Scientist: The target is an oxidoreductase from leotiomyceta, possibly just one domain: MSLPYQKVLLVGATSGIGAALADKLVENGTFVIAAGRRKENLDQFVAKHGNTKAAAAVVDILRLESIPEFAASIIKEHPDLDCVFLNAGV

The starting antibody Fv, numbered sequentially along each chain, is: VH: EVKLEESGGGLVQPGGSMKLSCVASGITLSDYDNSWVRQSPEKGLEWVAEISNAGSDSATHYAASVKGRFTISRDDSKSSVYLQMNNLRPEDTGIYYCTTENYDLTLELYWGQGTSLTVSS VL: DIVLTQSPASLAVSLGQRATISCRASESEISNLYHFINWFQQRPGQPPKLLIYAGDILESGVPARFSGSGSGTDFSLNIHPMEEDDTAMYFCQQDYSLPFTFGGGTKLEIK

Predicted starting complex, target first:
């Protein structure tokens, strides 16, 4: 199987299904940028996996007008980003 | 419907210990970050401690004023969060609220009714 | 720690008029701090109740006469029109980082 993605942004990565997905992606060799509102939970994710395999981005995506600025900052910091996973709620 | 109910408060002498309980219904506590927040006339509302959701490895955090004296824990089989408080001081007096929150893609935030703690000779 | 300073400590407003409560943060280097400001209402003998989160998003069931605004380190809760049921204490809170911190509160009354 060809490797799908090397660097991904995962929104909603700090609880539930999103956190489990983030862990599995890192375990399978994908660099994961974990994004969400809770700074400490994101920092725990980075501490668990190390900064060569994971990064954090604090964001409140409940505010739609902030998404373009957030996306621009992620692309600027990680120009090799090749996938975005949105773990949407209900 | 989600409900959080605190218990275990009361009167205790300085240097004593007390354990607060928070029983939840309508949610699975380990899906949420769980906290204690206290309120007193002198200091207002003050965050005390947090235990994170299981996806964040149930990591614990404490306010500087209580670190080393208080321990937060969660027992999923009893749908409960606890705050063990040791070496209590008069400044720990207040109403203690249990809170739960999940902020990722949706906001869910719940507060209990509070339980009163008085630390006095 | 991010210190939140509320003003005024006490405010009396005539029925139907606008009440404005201010909250100022000590930390100026967090450009998106507004998105992490919440507002709570507390009536006597009750726990705090969330009114507004993420700066200006109304919690479910909260009347549209409540609104949040702000930028940088300066944030406001507006109530217009003022109603008798709005007599309460009001607190701002930041949930950007631990320790979560609260403003000192504003007592709002009918004039």
């Amino acid at each position: 199987m060809s490797l799908p993605y090397q660097k991904v942004l995962l929104v909603g990565a700090t609880s539930g299904i999103g956190a489990a997905l983030a862990d599995k992606l890192v375990e399978n060799g994908t660099f994961v940028i974990a994004a969400g509102r809770r700074k400490e939970n994101l920092d725990q994710f980075v501490a668990k996996h190390g900064n060569t395999k994971a990064a954090a981005a604090v964001v409140d995506i409940l505010r739609l007008e902030s998404i373009p600025e957030f996306a621009a900052s992620i692309i600027k910091e990680h120009p090799d980003l090749d996938c975005v996973f949105l773990n949407a709620g209900v | 419907e989600v409900k959080l109910e605190e218990s275990g408060g009361g009167l205790v002498q300085p240097g004593g210990s007390m354990k607060l309980s928070c029983v939840a219904s309508g949610i699975t506590l380990s899906d949420y970050d769980n906290s204690w927040v206290r309120q007193s006339p002198e200091k207002g509302l003050e965050w005390v401690a947090e235990i994170s959701n299981a996806g964040s490895d149930s990591a614990t955090h404490y306010a500087a004023s209580v670190k080393g004296r208080f321990t937060i824990s969660r027992d999923d089989s009893k749908s409960s969060v606890y705050l063990q408080m040791n070496n209590l001081r008069p400044e720990d007096t207040g109403i203690y609220y249990c809170t739960t929150e999940n902020y990722d893609l949706t906001l869910e935030l719940y507060w209990g009714q509070g339980t009163s703690l008085t630390v006095s000779s | 720690d991010i210190v939140l300073t509320q003003s005024p400590a006490s405010l009396a407003v005539s029925l139907g008029q606008r009440a404005t409560i201010s909250c100022r943060a000590s930390e100026s280097e967090i450009s998106n701090l507004y998105h992490f400001i919440n507002w709570f209402q507390q009536r006597p003998g009750q726990p705090p109740k969330l009114l507004i989160y993420a700066g200006d998003i109304l919690e479910s069931g909260v009347p549209a006469r409540f609104s949040g605004s702000g930028s940088g380190t300066d944030f406001s809760l507006n109530i217009h029109p003022m109603e008798e049921d709005d007599t309460a204490m009001y607190f701002c809170q930041q949930d950007y980082s631990l320790p979560f911190t609260f403003g000192g509160g504003t007592k709002l009354e009918i004039k």

Colleague: The structures and effects I describe come from a prediction model, and real binding may differ.

Scientist: What are heavy-chain E50Y and light-chain F100V likely to do to binding?

Colleague: Likely diminish it. Y50 hydrogen-bonds to target N41 but gives up the salt bridge to target R38. Heavy-chain D33 loses its bridge too, and the smaller V100 no longer reaches R38. That arginine probably needs its acidic partners.

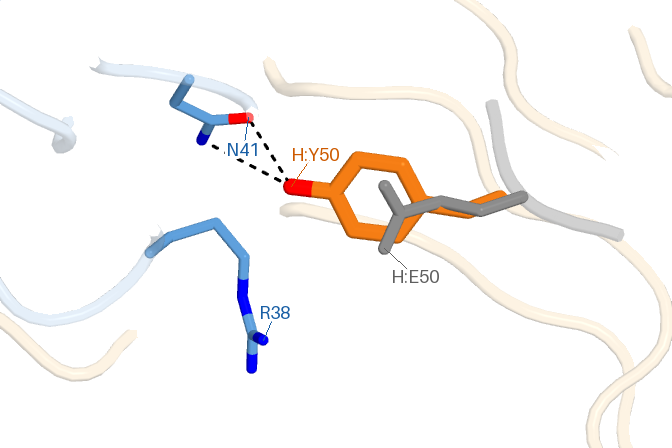
Heavy-chain E50Y beside target R38 and N41, with the old side chain gray, the new orange and target residues blue. These views use one predicted model apiece and draw its polar contacts as dashes; the discussion ignores those that don't recur across predictions.

Scientist: With heavy-chain Y103R and L105F and light-chain L98F, does the variant still hold onto the target as well?

Colleague: No, it's predicted to hold less well. Both phenylalanines keep the leucines' contacts. R103 loses touch with target R38 and brings positive charge near target R37, so repulsion is a plausible cause.

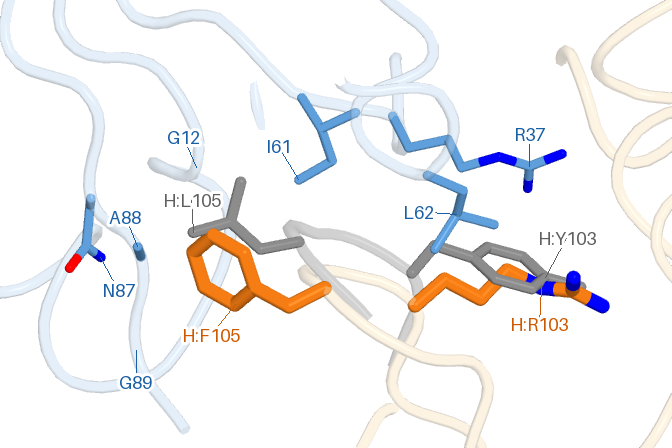
Heavy-chain L105F and Y103R with target R37, N87 and A88.

Scientist: Will the target be bound less tightly after light-chain Y53A and L98K?

Colleague: Yes, less tightly, in the model. K98 forms a salt bridge with target E40, but A53 cannot reach target L62 as the tyrosine did. Heavy-chain D33 and E50 also lose their bridges to target R38, which may outweigh the gain.

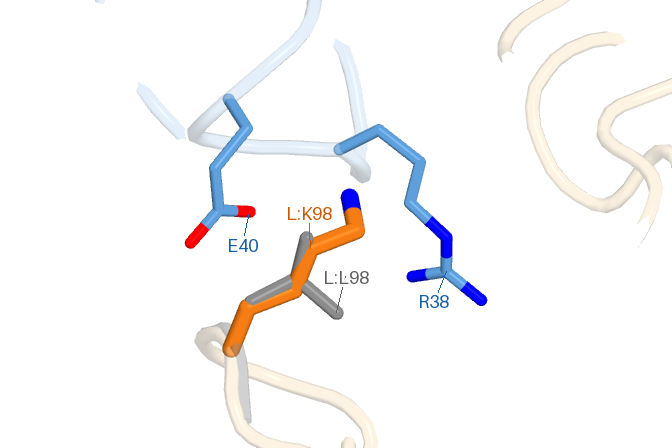
Light-chain L98K with target R38 and E40.

Scientist: Are heavy-chain D57N and light-chain F36I and N38D expected to enhance or reduce affinity?

Colleague: Expected to reduce it sharply. The model can't place this variant reliably, so its contacts are unknown. The substitutions remove the charge that paired with target K48 and the ring lying against target R37, V58 and D60. Light-chain N38 had no stable contact.

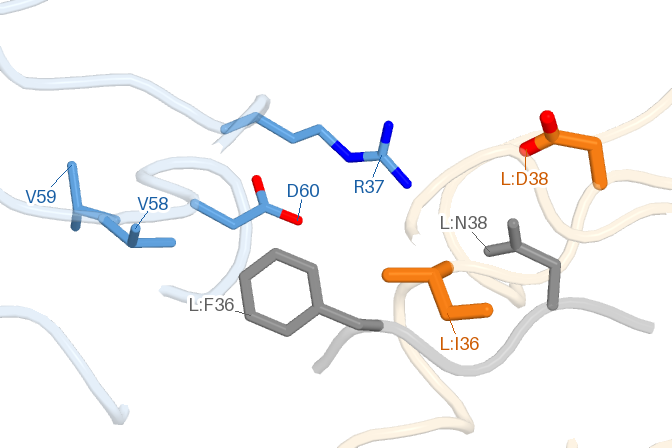
Light-chain F36I and N38D with target R37, V58 and D60.

Scientist: Would ordering heavy-chain D33E, S56D and L105G give me a better binder?

Colleague: No, a much worse one is predicted. E33 still pairs with target R38 but loses its hydrogen bond to target N41. D56 bonds to N41 instead of the target's T14 backbone. Glycine abandons target N87 and A88, and may loosen the CDR-H3 loop.

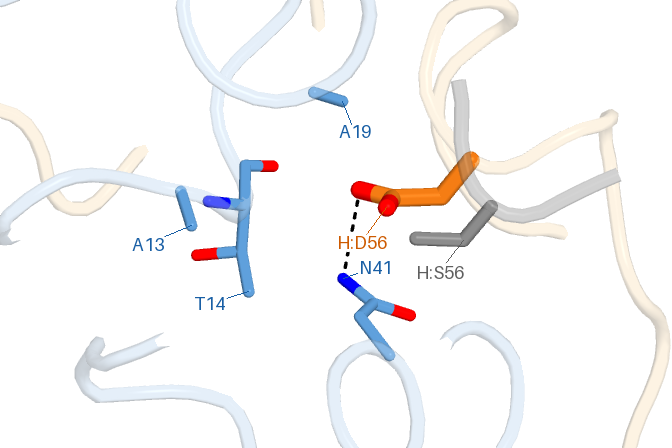
Heavy-chain S56D with target T14 and N41.

Scientist: What's the likely effect of heavy-chain N102E and Y103W with light-chain I57W?

Colleague: Likely next to nothing, so the template stays. E102 gains a hydrogen bond to target S15, while W103 largely withdraws from target R37 and R38. W57 meets target L62, as isoleucine did. Gain and loss may cancel.

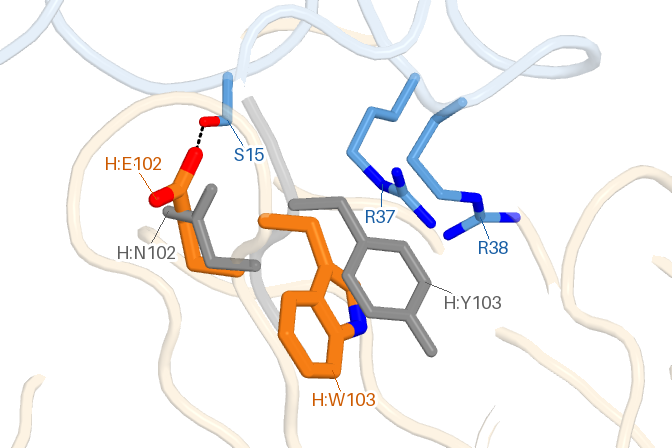
Heavy-chain Y103W and N102E with target S15, R37 and R38.

Scientist: Does a variant with heavy-chain Y103Q and L105Y and light-chain H35S hold on as well as before?

Colleague: Yes, and even better by prediction, so it becomes the template. Q103 stays against target R37 and R38 and adds a hydrogen bond to R37; a neutral amide can do that without repulsion. Y105 shifts from target N87 and A88 to A88 and G89. S35 keeps histidine's hydrogen bonds and adds one to target D60. Any of them could contribute.

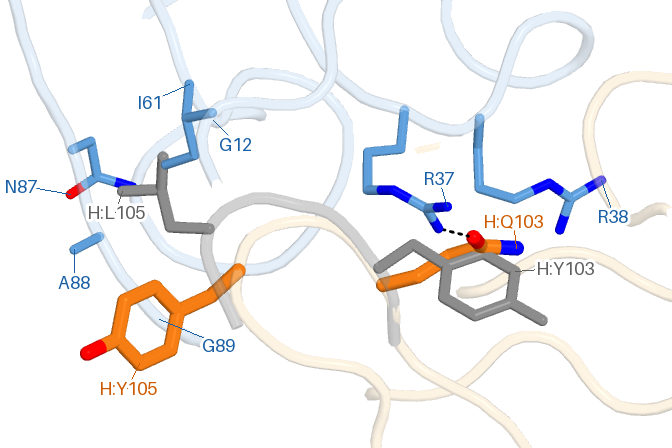
Heavy-chain L105Y and Y103Q with target R37, R38, A88 and G89.

Scientist: Will the target be bound less tightly after light-chain F36W and I57F?

Colleague: No, more tightly, the model suggests, and both carry forward. Tryptophan extends the contact from target R37 and V58 across V59 and D60. It also hydrogen-bonds to the R37 backbone, which phenylalanine, lacking a ring NH, cannot. F57 meets target R63 rather than L62, though light-chain S35 loses its bond to R63.

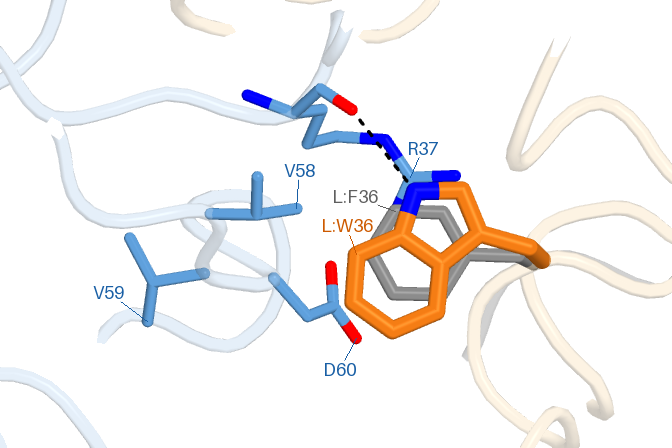
Light-chain F36W with target R37, V58, V59 and D60.

Scientist: Are light-chain L98N and F100H expected to be affinity-enhancing or affinity-reducing?

Colleague: Expected to be reducing. N98 keeps leucine's contacts with target E40, but H100 only grazes target R38. The phenyl ring probably supports that arginine better than a smaller, polar one.

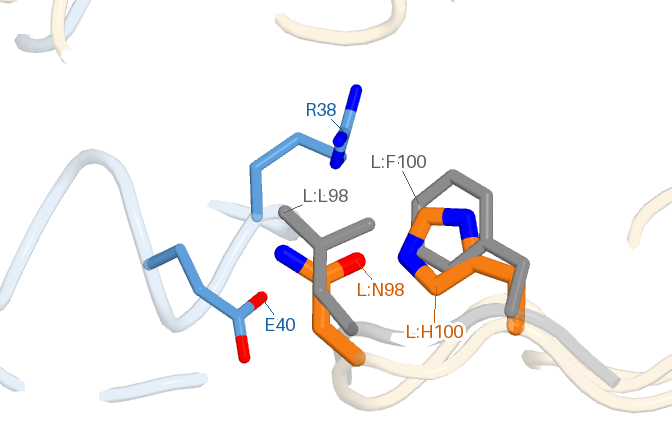
Light-chain L98N and F100H with target R38 and E40.

Scientist: Would ordering heavy-chain S56A and A59V with light-chain S35H improve on what I have now?

Colleague: Yes, it's predicted to bind better and becomes the template. V59 rests against target Q44, which alanine hardly reached. The restored H35 keeps the bonds to target R37 and D60 while leaning on R63. A56 stays beside target N41 but drops the bond to the target's T14 backbone, which appears dispensable here.

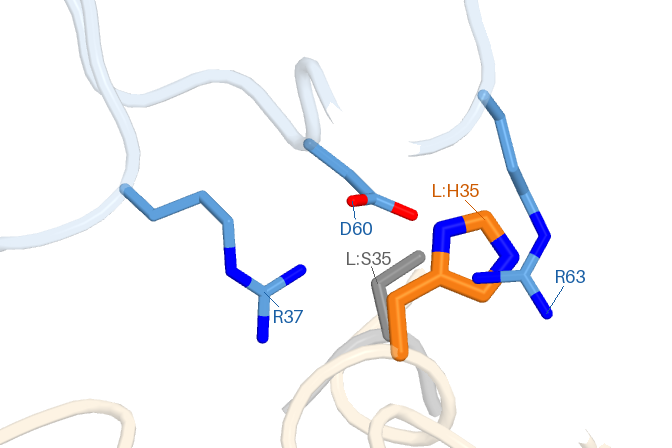
Light-chain S35H with target R37, D60 and R63.

Scientist: What are heavy-chain Y105S and light-chain F57T and L98K likely to do?

Colleague: Likely weaken binding. In this template, Y105 hydrogen-bonds to the target's G12 backbone and N87 and covers A88 and G89; the short serine reaches only G89. T57 loses target L62 and R63, and K98 puts positive charge near target R38. Each could hurt.

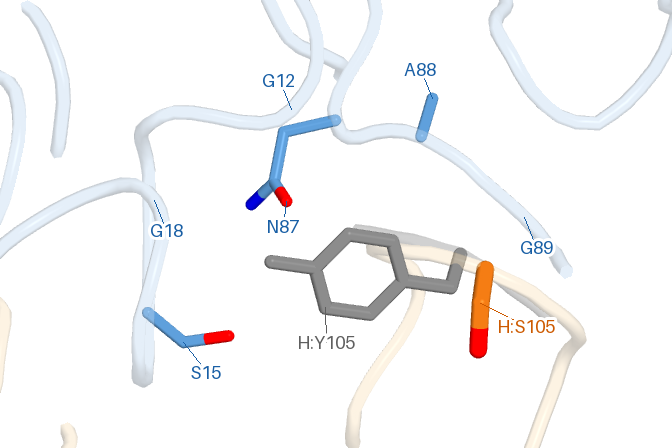
Heavy-chain Y105S with target G12, N87, A88 and G89.

Scientist: Does the variant with light-chain Y34F, W36F and F57I hold on just as well?

Colleague: No, its predicted hold is weaker. Position 34 only brushes target R63 either way. F36 loses target V59 and the bond to the R37 backbone, while I57 leaves R63 and scarcely meets target L62. This again points to the W36 and F57 pair, without separating them.

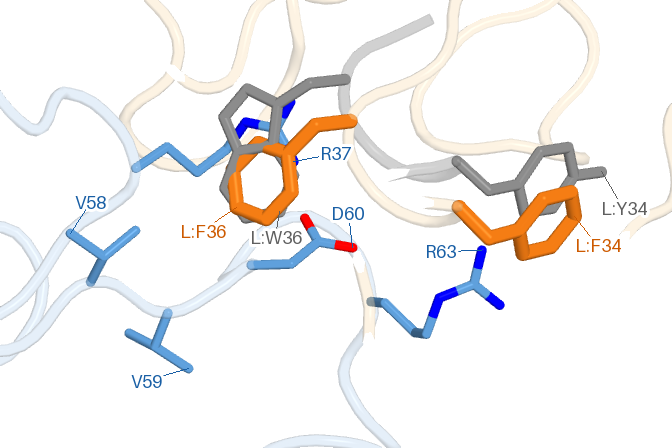
Light-chain W36F and Y34F with target R37, V59 and R63.

Scientist: Will binding be less tight after heavy-chain D33S, D57G and V59H?

Colleague: Yes, far less tight, as modelled. S33 offers target R38 a hydrogen bond in place of a salt bridge and loses target N41. G57 loses target Q44 and K48, though H59 still touches Q44. Removing acids that face positive charges is the likely cost.

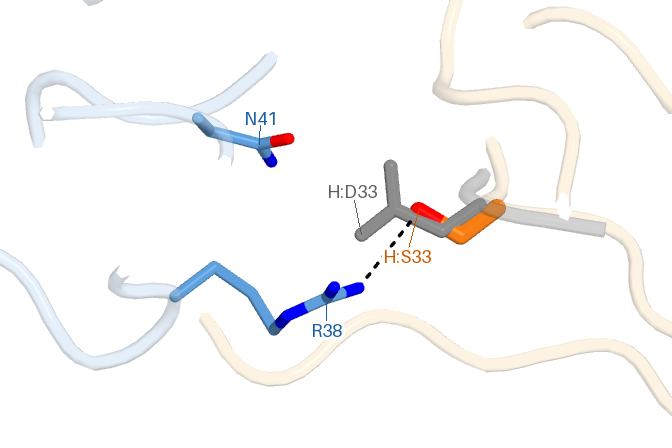
Heavy-chain D33S with target R38 and N41.

Scientist: Should I expect heavy-chain D104E and light-chain Y96V to enhance or reduce affinity?

Colleague: Expect a reduction. D104 hydrogen-bonds to target T14 and S15, including the S15 backbone. Glutamate keeps the T14 bond but loses S15, perhaps because it is too long. V96 trades the ring's contact with target K39 and V58 for a backbone bond to K39.

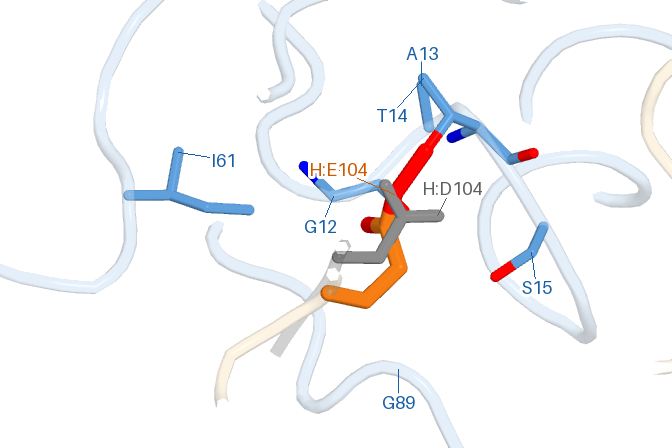
Heavy-chain D104E with target G12, T14 and S15.

Scientist: Would ordering heavy-chain N102R with light-chain Y96M and L98A get me a better binder?

Colleague: No, a worse one, by prediction. R102 loses the hydrogen bond to target S15, and M96 only skims target K39 and V58. A98 keeps its backbone bond to target E40 but loses the side-chain contact. The fit seems looser at each site.

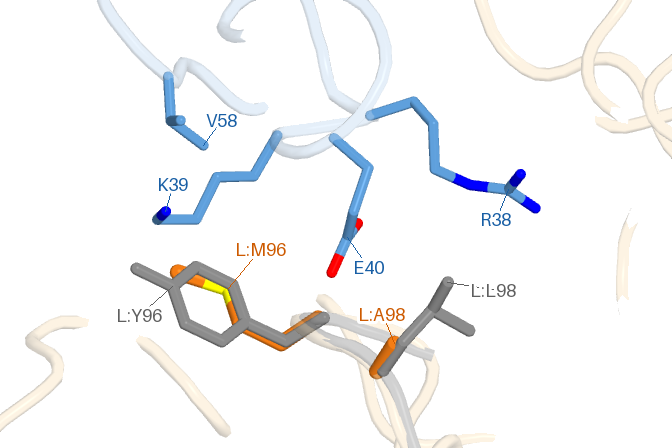
Light-chain Y96M and L98A with target K39, E40 and V58.

Scientist: What are heavy-chain D33A and light-chain A54S likely to do to binding?

Colleague: Likely diminish it greatly. S54 keeps its backbone bond to target R63 and adds a bond to target R37. But A33 loses the target R38 salt bridge and the N41 bond, and several heavy-chain contacts with target S15 disappear. I suspect losing the aspartate unsettles its neighbors.

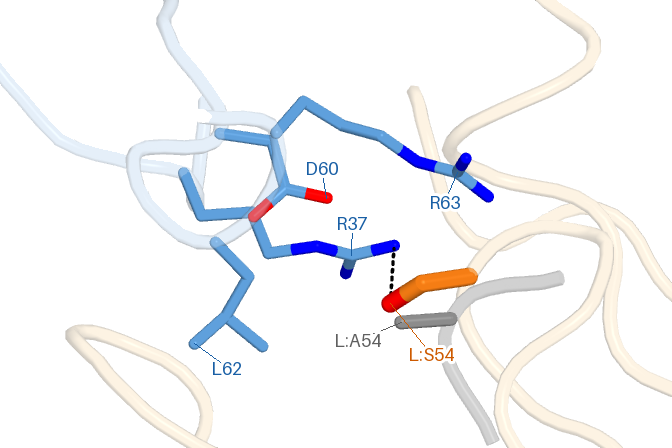
Light-chain A54S with target R37 and R63.

Scientist: Which design is best overall?

Colleague: The current template, with heavy-chain S56A, A59V, Y103Q and L105Y and light-chain F36W and I57F. It is predicted to bind far better than the start, with a confidently modelled interface: VH: EVKLEESGGGLVQPGGSMKLSCVASGITLSDYDNSWVRQSPEKGLEWVAEISNAGADSVTHYAASVKGRFTISRDDSKSSVYLQMNNLRPEDTGIYYCTTENQDYTLELYWGQGTSLTVSS VL: DIVLTQSPASLAVSLGQRATISCRASESEISNLYHWINWFQQRPGQPPKLLIYAGDFLESGVPARFSGSGSGTDFSLNIHPMEEDDTAMYFCQQDYSLPFTFGGGTKLEIK

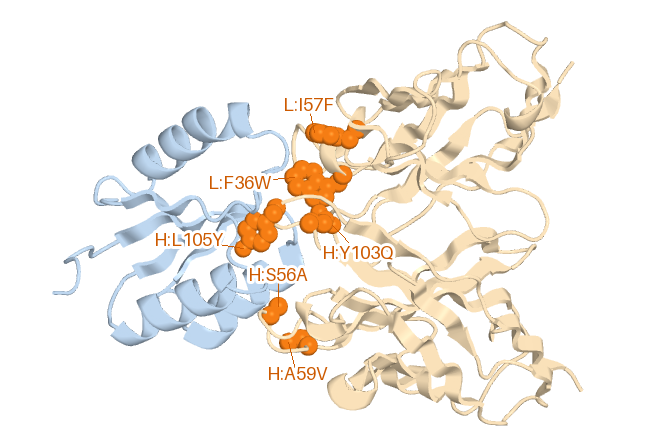
The final complex, with the target pale blue, the binder pale orange and side chains that differ from the start as orange spheres.

Scientist: So what does this target want from a binder?

Colleague: The predictions favor acids facing its positive charges: heavy-chain D33 and E50 at R38, heavy-chain D57 at K48, and light-chain D56 at R63. Every variant replacing heavy-chain D33 or D57 fares far worse, though substitutions always come in groups, so individual credit is inferred.

In the heavy chain, they favor neutral, polar Q103 beside target R37, short D104 against target T14 and S15, Y105 reaching target G12 and N87, and V59 against target Q44. In the light chain, they favor rings: H35 and W36 around target R37 and D60, Y53 and F57 at target L62, Y96 at target K39 and V58, and F100 at target R38.

They argue against shrinking those rings, lengthening heavy-chain D33 or D104, and putting positive charge at heavy-chain 103 or light-chain 98, close to the target's arginines.